# Designing a minibinder for PqqD

The target was coenzyme PQQ synthesis protein D (PqqD) from Cecembia lonarensis.

Target sequence: MHKSIQKETMKVKAESVYRVQEERILFTELGDEGVIYDMGKNDYFSLNETYCSIFLKIRKGLGMAGIVQELVEEYAVDQATCEKEVRDVIQELMKRGFIHEVVA

Starting binder: QPFRSAQMIEGNNPEAQIILVAISFLEKIIKNGPPEFREELEEILEFLKKIAKRLIRKEEEEAQ

Backbone model:
Amino acid sequence: MHKSIQKETMKVKAESVYRVQEERILFTELGDEGVIYDMGKNDYFSLNETYCSIFLKIRKGLGMAGIVQELVEEYAVDQATCEKEVRDVIQELMKRGFIHEVVA
Amino acid sequence: QPFRSAQMIEGNNPEAQIILVAISFLEKIIKNGPPEFREELEEILEFLKKIAKRLIRKEEEEAQ
């Protein structure tokens, strides 16, 4: 537990970069919202505006720090709240296998 | 602008599944294909997206 927390903190997670698992999912925008289709399980996931915005920034190659910076400039949200939301989204996408971390 | 919490909702309506796959295929045709019929293809894409959105919203409302 303590080492995992230190490892997460000591690794520059704000600079981690991710890639979409293109062989696993399809993505489309529905207005300002979006949908991920999981080709492996034949399920889909609707994404509200915030989730969709984060996904699009991941797809264009921004790391966590860049995503948070753009969101705090676009939305009325404080840094800490935004960081938690972005982290939760990334963790969920990784858990489902929709994105993966690329070490720069 | 106001900040809403990020939300992801799972669905598995078979009609929505088929239409979402068709949307993705059409997006690739528009992006990678020649410009002939691009306006017409984009109009078709927009209609498919409207249908998909309605199916997904109906499913979400029924799951409440």

Every structure and outcome here was computed by a prediction model, and none was measured in an experiment.

## The N-terminal loop and the strand

In round 1, Q7V and N13D produced tighter predicted binding than the starting design. Binder Val7 kept glutamine's backbone hydrogen bonds and packing with target Asn48. Asp13 still bonded to target Tyr44 but no longer packed against it. These contacts don't explain the gain. This design became the template for further mutations.

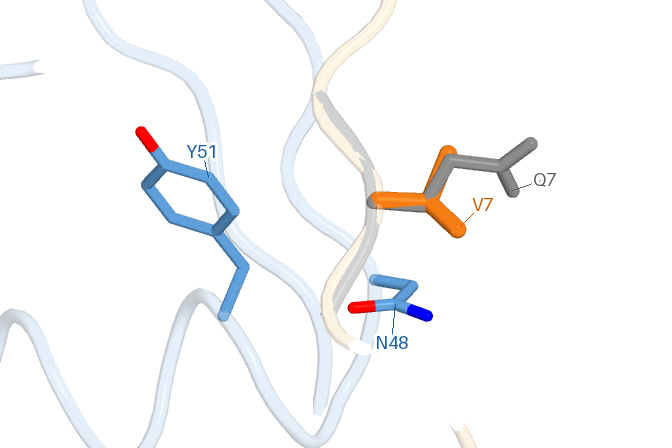
Q7V beside target Asn48 and Tyr51, with the old side chain gray, the new one orange and the target's residues blue. Dashes in these pictures mark polar contacts in a single prediction; the text counts only contacts that most of the models share.

Carrying Q1S and K53R, the modelled complex in round 2 appeared as stable as the template. Binder position 1 lost its packing on target Tyr75 and its backbone bond to Ala76, while Arg53 only grazed target Leu30. Those contacts seemed dispensable, and the template stayed.

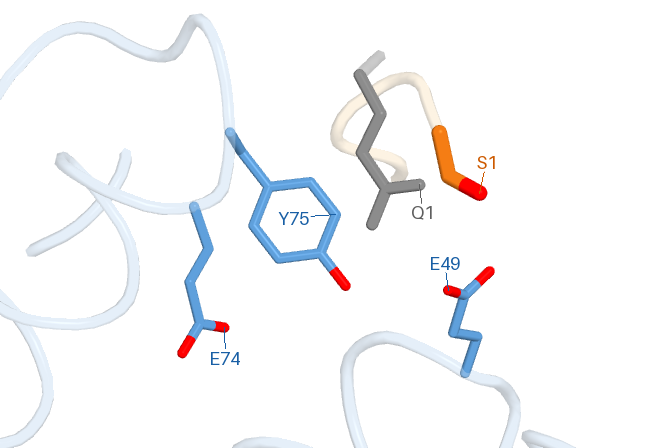
Q1S near target Glu49, Glu74 and Tyr75.

With Q1Y and M8R in round 3, predicted binding came out weaker. Binder Tyr1 kept the existing contacts. Arg8 formed a salt bridge with target Glu92, but lost methionine's packing on Leu47, Arg96 and Phe98 and brought a positive charge near Arg96. This partly hydrophobic site probably suited a neutral side chain better.

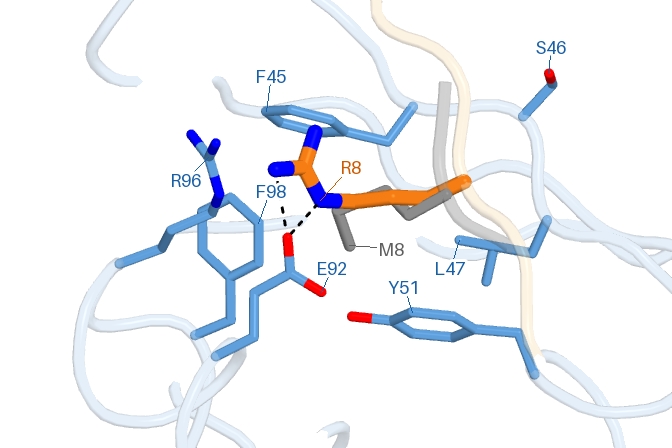
M8R among target Phe45, Leu47, Tyr51, Glu92, Arg96 and Phe98.

## The strand and its neighboring helices

Round 4's A6S and L20T loosened predicted binding. Binder Ser6 added a hydrogen bond to target Glu85. Leu20 had packed against the target's Val35, Tyr37 and Tyr44, whereas the smaller, more polar threonine reached only Val35. Uncovering the two rings may have cost more than the new bond returned.

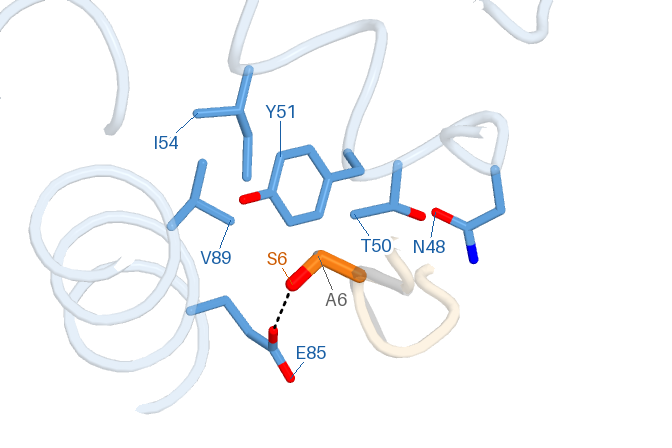
A6S near target Thr50, Tyr51 and Glu85.

With S5Q, V7N, G11S and I56V, round 5's modelled complex appeared far less stable. Binder Gln5 added packing on target Glu85, and Asn7 kept its contacts with target Asn48. Ser11 put a side chain against target Tyr44, the neighboring Asp13 lost its bond to that residue, and the shorter Val56 scarcely reached it. Disturbance around Tyr44 was a plausible cause.

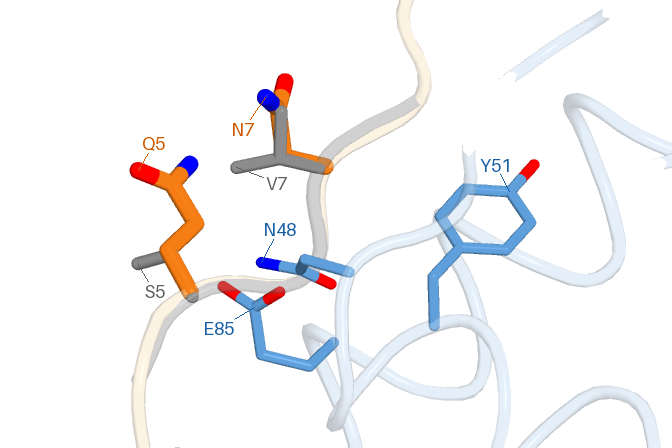
V7N and S5Q near target Asn48, Tyr51 and Glu85.

In round 6, E10F and I56Q gave weaker predicted binding. Binder Phe10 removed a negative charge near target Asp43 and packed on Asp43 and Phe45. Gln56 traded isoleucine's packing on target Tyr44 for a hydrogen bond to Ser46, which lost its bond to binder Glu60. The exchange of polar partners may not have repaid the lost hydrophobic contact.

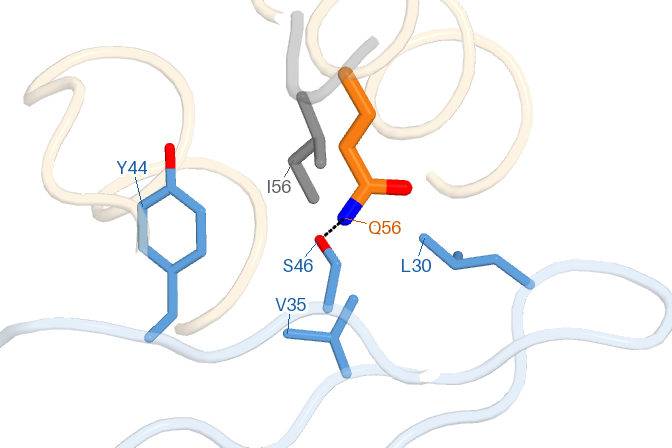
I56Q near target Leu30, Val35, Tyr44 and Ser46.

## The loop against the target's helices

F3Y and A6P produced equivalent predicted binding in round 7. Binder Tyr3 kept phenylalanine's packing and added a hydrogen bond to target Glu85. Pro6, lacking a backbone NH, gave up alanine's bond to Glu85 but extended its packing to the target's Ile54, Glu85 and Val89. Gains and losses perhaps balanced, and the template was unchanged.

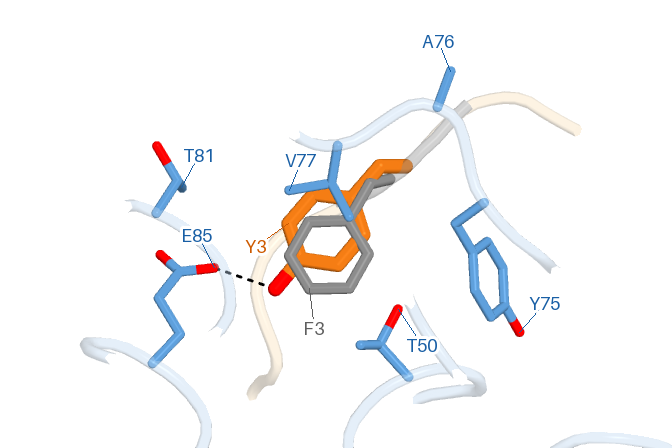
F3Y among target Thr50, Tyr75, Val77 and Glu85.

## Contacts along the target's sheet

Carrying V7N and K49I, round 8's modelled complex appeared much less stable. Binder Asn7 again preserved the contacts with target Asn48. Binder Lys49 had bonded to the backbone of target Glu29 and packed on Leu30. Isoleucine, short and unable to donate a side-chain hydrogen bond, did neither, making it the likelier culprit.

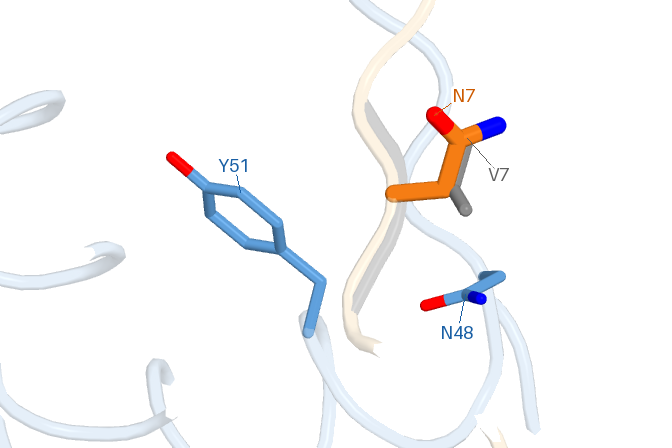
V7N beside target Asn48 and Tyr51.

With L20F and K49R in round 9, predicted binding came out far weaker. Binder Phe20 lost contact with target Tyr37, and Arg49 kept the charge but missed the bond to target Glu29. Binder Ile56 also left target Tyr44, and Glu60 lost its bond to Ser46. The bulkier residues may have unseated the helices.

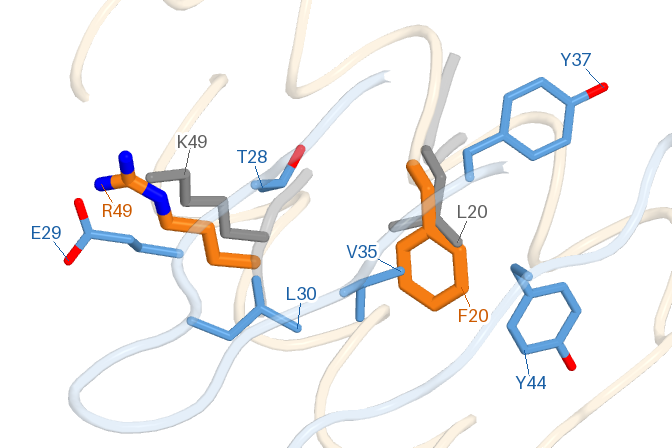
L20F and K49R near target Glu29, Leu30, Val35, Tyr37 and Tyr44.

Round 10's E10D and G11A produced much looser predicted binding, even though binder Asp10 gained a salt bridge with target Arg96. Ala11 pressed a methyl group against target Tyr44, and binder Asp13 lost its bond there, just as with Ser11. Position 11 seemed to have little room for a side chain, though neither substitution was tested alone.

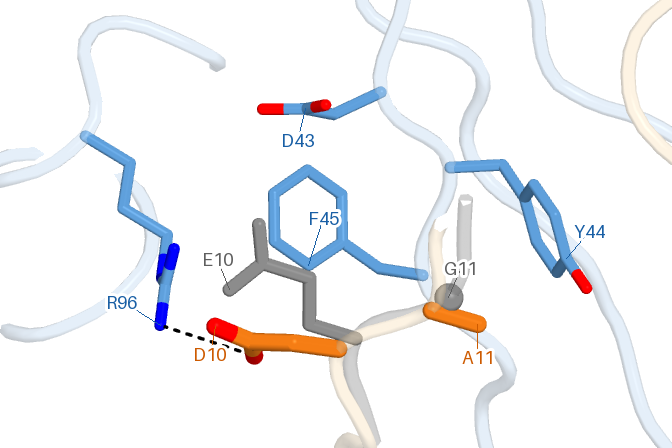
E10D and G11A near target Asp43, Tyr44, Phe45 and Arg96.

With P2R and E59I, round 11's modelled complex appeared as stable as the template, which was retained. Binder position 2 only brushed target Tyr75, before and after. Binder Ile59 and Asp13 both ended up without their hydrogen bonds to target Tyr44. Neither bond seemed essential, so losing Asp13's bond probably did not by itself explain round 10.

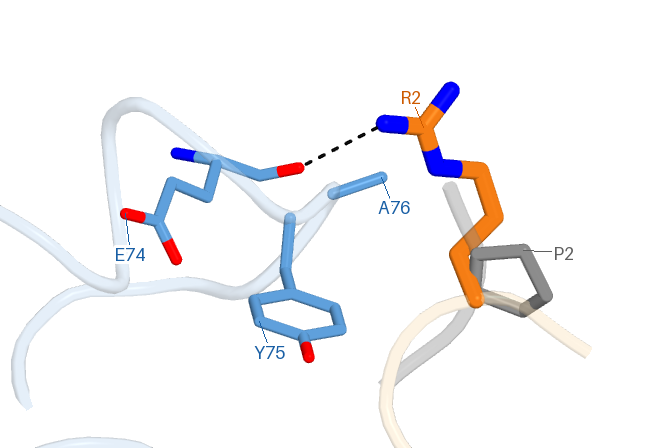
P2R near target Glu74, Tyr75 and Ala76.

A16I, I56F, R57K and E59D left predicted binding far weaker in round 12. Binder Ile16 still packed on target Tyr44, while Phe56 spread across the target's Leu30, Val35, Tyr44 and Ser46. Binder Asp59 and Glu60 made neither of the former hydrogen bonds, and position 57 still had no steady contact. Two enlarged side chains may have crowded Tyr44.

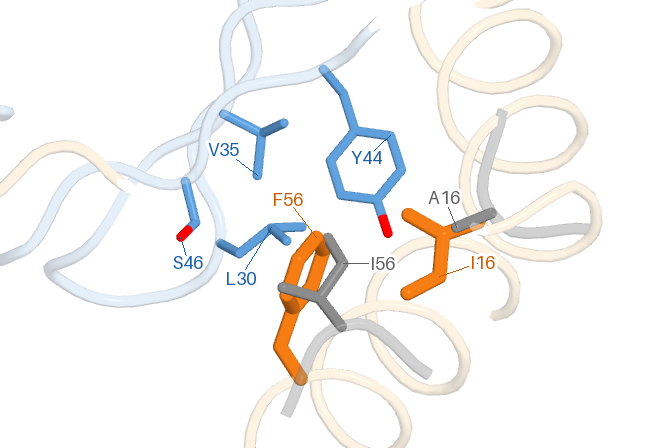
I56F and A16I around target Leu30, Val35, Tyr44 and Ser46.

## The loop and the first helix

In round 13, F3Y and Q17D loosened predicted binding. Binder Tyr3 again bonded to target Glu85. Asp17 kept packing on the target's Tyr37 and Tyr44 but lost glutamine's bond to the Asn42 backbone, plausibly because aspartate is shorter and lacks the amide donor. Since F3Y had been tolerated in round 7, Q17D was the stronger suspect.

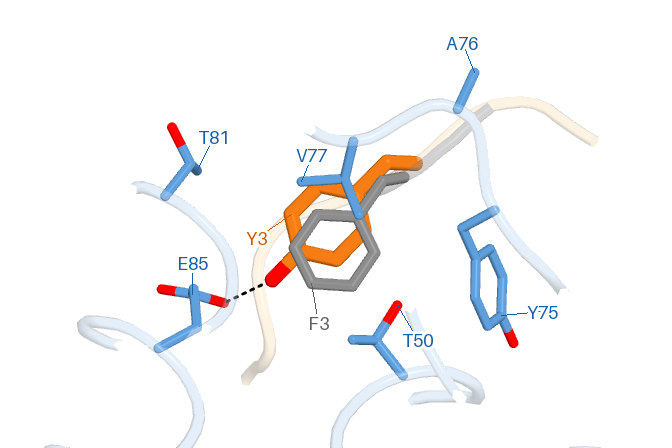
F3Y beside target Thr50, Tyr75, Val77 and Glu85.

Carrying V7I, M8D, E27S and E59D, round 14's modelled complex appeared far less stable. The binder's strand shifted: Ile7 left target Asn48 for Phe45 and Tyr51, while Asp8 lost all of methionine's packing and paired with target Ser46, near the like charge of Glu33. Binder Ser27 and Asp59 lost the bonds to target Thr28 and Tyr44. Aspartate's poor fit to the methionine site may have driven the slip.

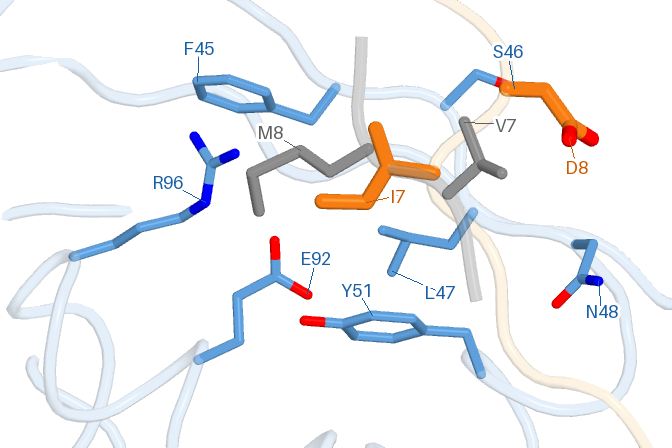
M8D and V7I near target Phe45, Ser46, Asn48 and Tyr51, with the old binder overlaid on the new pose.

With P2W, D13A, V21W and I23T in round 15, predicted binding came out much weaker. Binder Trp2 stayed peripheral, Ala13 kept the backbone bond to target Tyr44, and Trp21 still packed on target Tyr37. Binder Thr23 hardly reached target Thr28, and Glu60 lost its bond to target Ser46. These modest changes don't account for so large a drop.

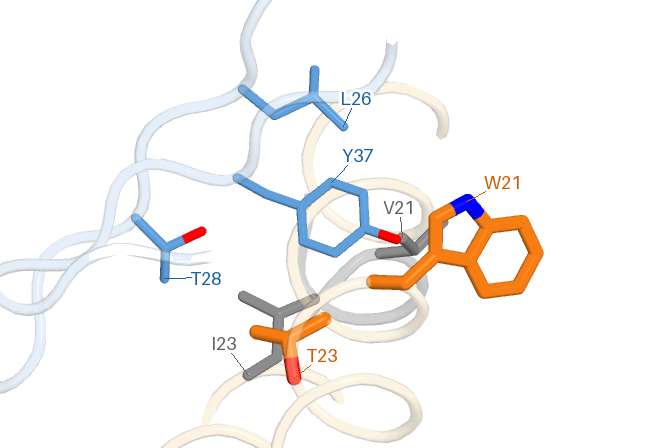
V21W and I23T near target Leu26, Thr28 and Tyr37.

## The loop around target Asn48 and Tyr51

Round 16's Q1S, S5P, V7N and P35G produced equivalent predicted binding, and the template stayed. Binder Ser1 packed on target Tyr75 without bonding to Ala76, Pro5 and Asn7 kept their backbone bonds to target Asn48, and Gly35 lay off the interface. V7N was tolerated here, which pointed toward its companion mutations in rounds 5 and 8.

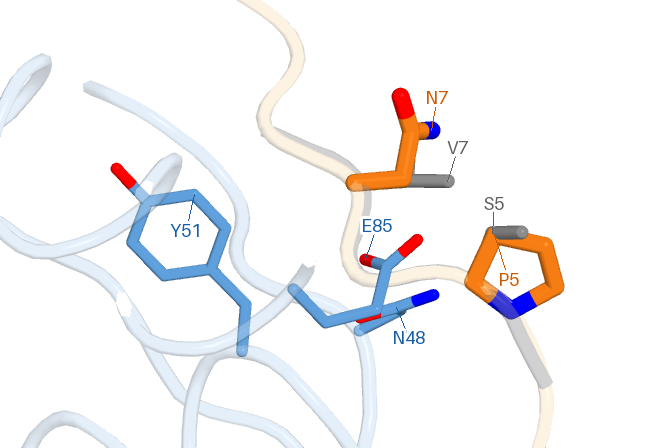
V7N and S5P near target Asn48, Tyr51 and Glu85.

With A6V, N12D, E27L and E59D, round 17's modelled complex appeared less stable. Binder Val6 added packing on target Glu85 and Val89, while Asp12 and Asp59 only skimmed target Tyr44. Leu27 swapped a hydrogen bond to target Thr28 for packing on Leu26, and binder Gln17 and Ile23 lost packing on target Tyr37 and Thr28, respectively. A loosened first helix may have outweighed the loop's gains.

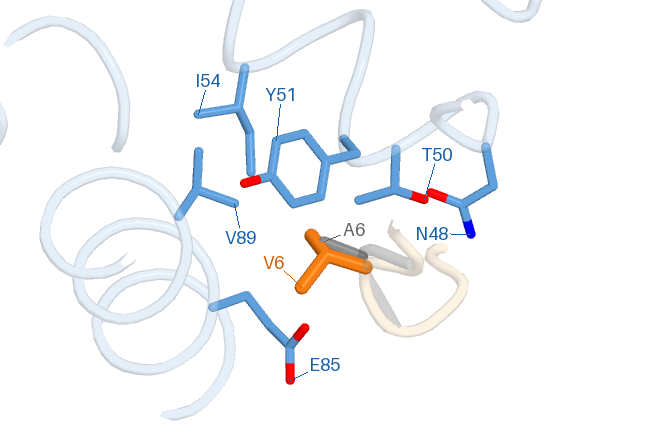
A6V among target Thr50, Tyr51, Glu85 and Val89.

In round 18, Q1S, A6P, V21L and I51E gave stronger predicted binding, and all four were kept. Binder Pro6 again traded a hydrogen bond for wider packing, reaching target Ile54 and Val89, and binder Arg4 gained a salt bridge with target Glu49. Ser1 kept the backbone bond to target Ala76 but not the Tyr75 packing, Leu21 stayed on target Tyr37, and Glu51 made no steady contact. Q1S and A6P had each appeared in neutral rounds, so no single mutation could take the credit.

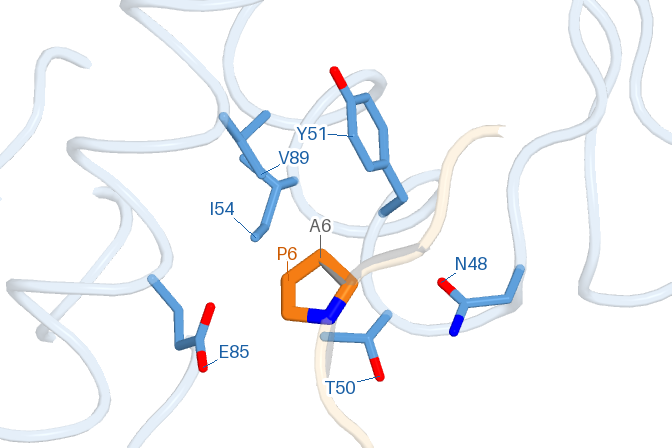
A6P among target Thr50, Tyr51, Ile54, Glu85 and Val89.

## What PqqD wants from a binder

The best design came from round 18. It carried Q1S, A6P, Q7V, N13D, V21L and I51E, with a confidently modelled interface and tighter predicted binding than the start.

Final binder: SPFRSPVMIEGNDPEAQIILLAISFLEKIIKNGPPEFREELEEILEFLKKEAKRLIRKEEEEAQ

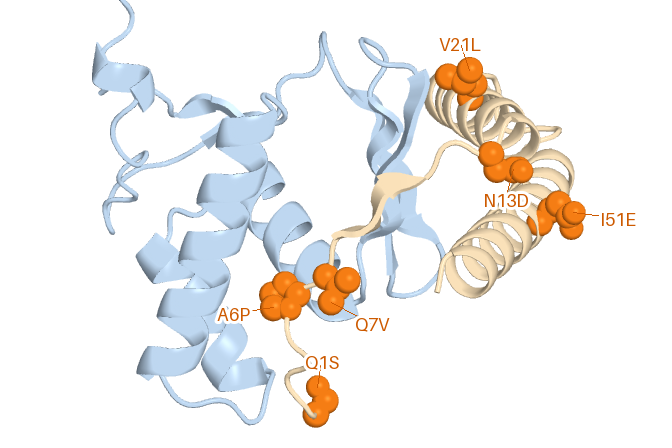
The final complex, with the target pale blue, the binder pale orange and side chains that differ from the start as orange spheres.

Since mutations always came in groups, each preference is an inference. The predictions favor a binder whose backbone at positions 7, 9 and 11 pairs with the target's Asn48, Ser46 and Tyr44. Neutral, flexible Met8 suits the site around target Phe45, Leu47 and Tyr51, and position 11 is best left as glycine. In the loop, an aromatic residue at position 3 lies against target Tyr75 and Val77, and proline at position 6 fits against Tyr51, Ile54 and Val89.

On the binder's helices, the predictions favor medium-sized hydrophobic residues, Leu20 and Ile56, against target Tyr44. Long polar side chains, Gln17, Glu27 and Lys49, reach the target's Asn42, Thr28 and Glu29, respectively.

They disfavor charge at binder position 8, extra bulk around target Tyr44, and trading hydrophobic packing for a new hydrogen bond or salt bridge.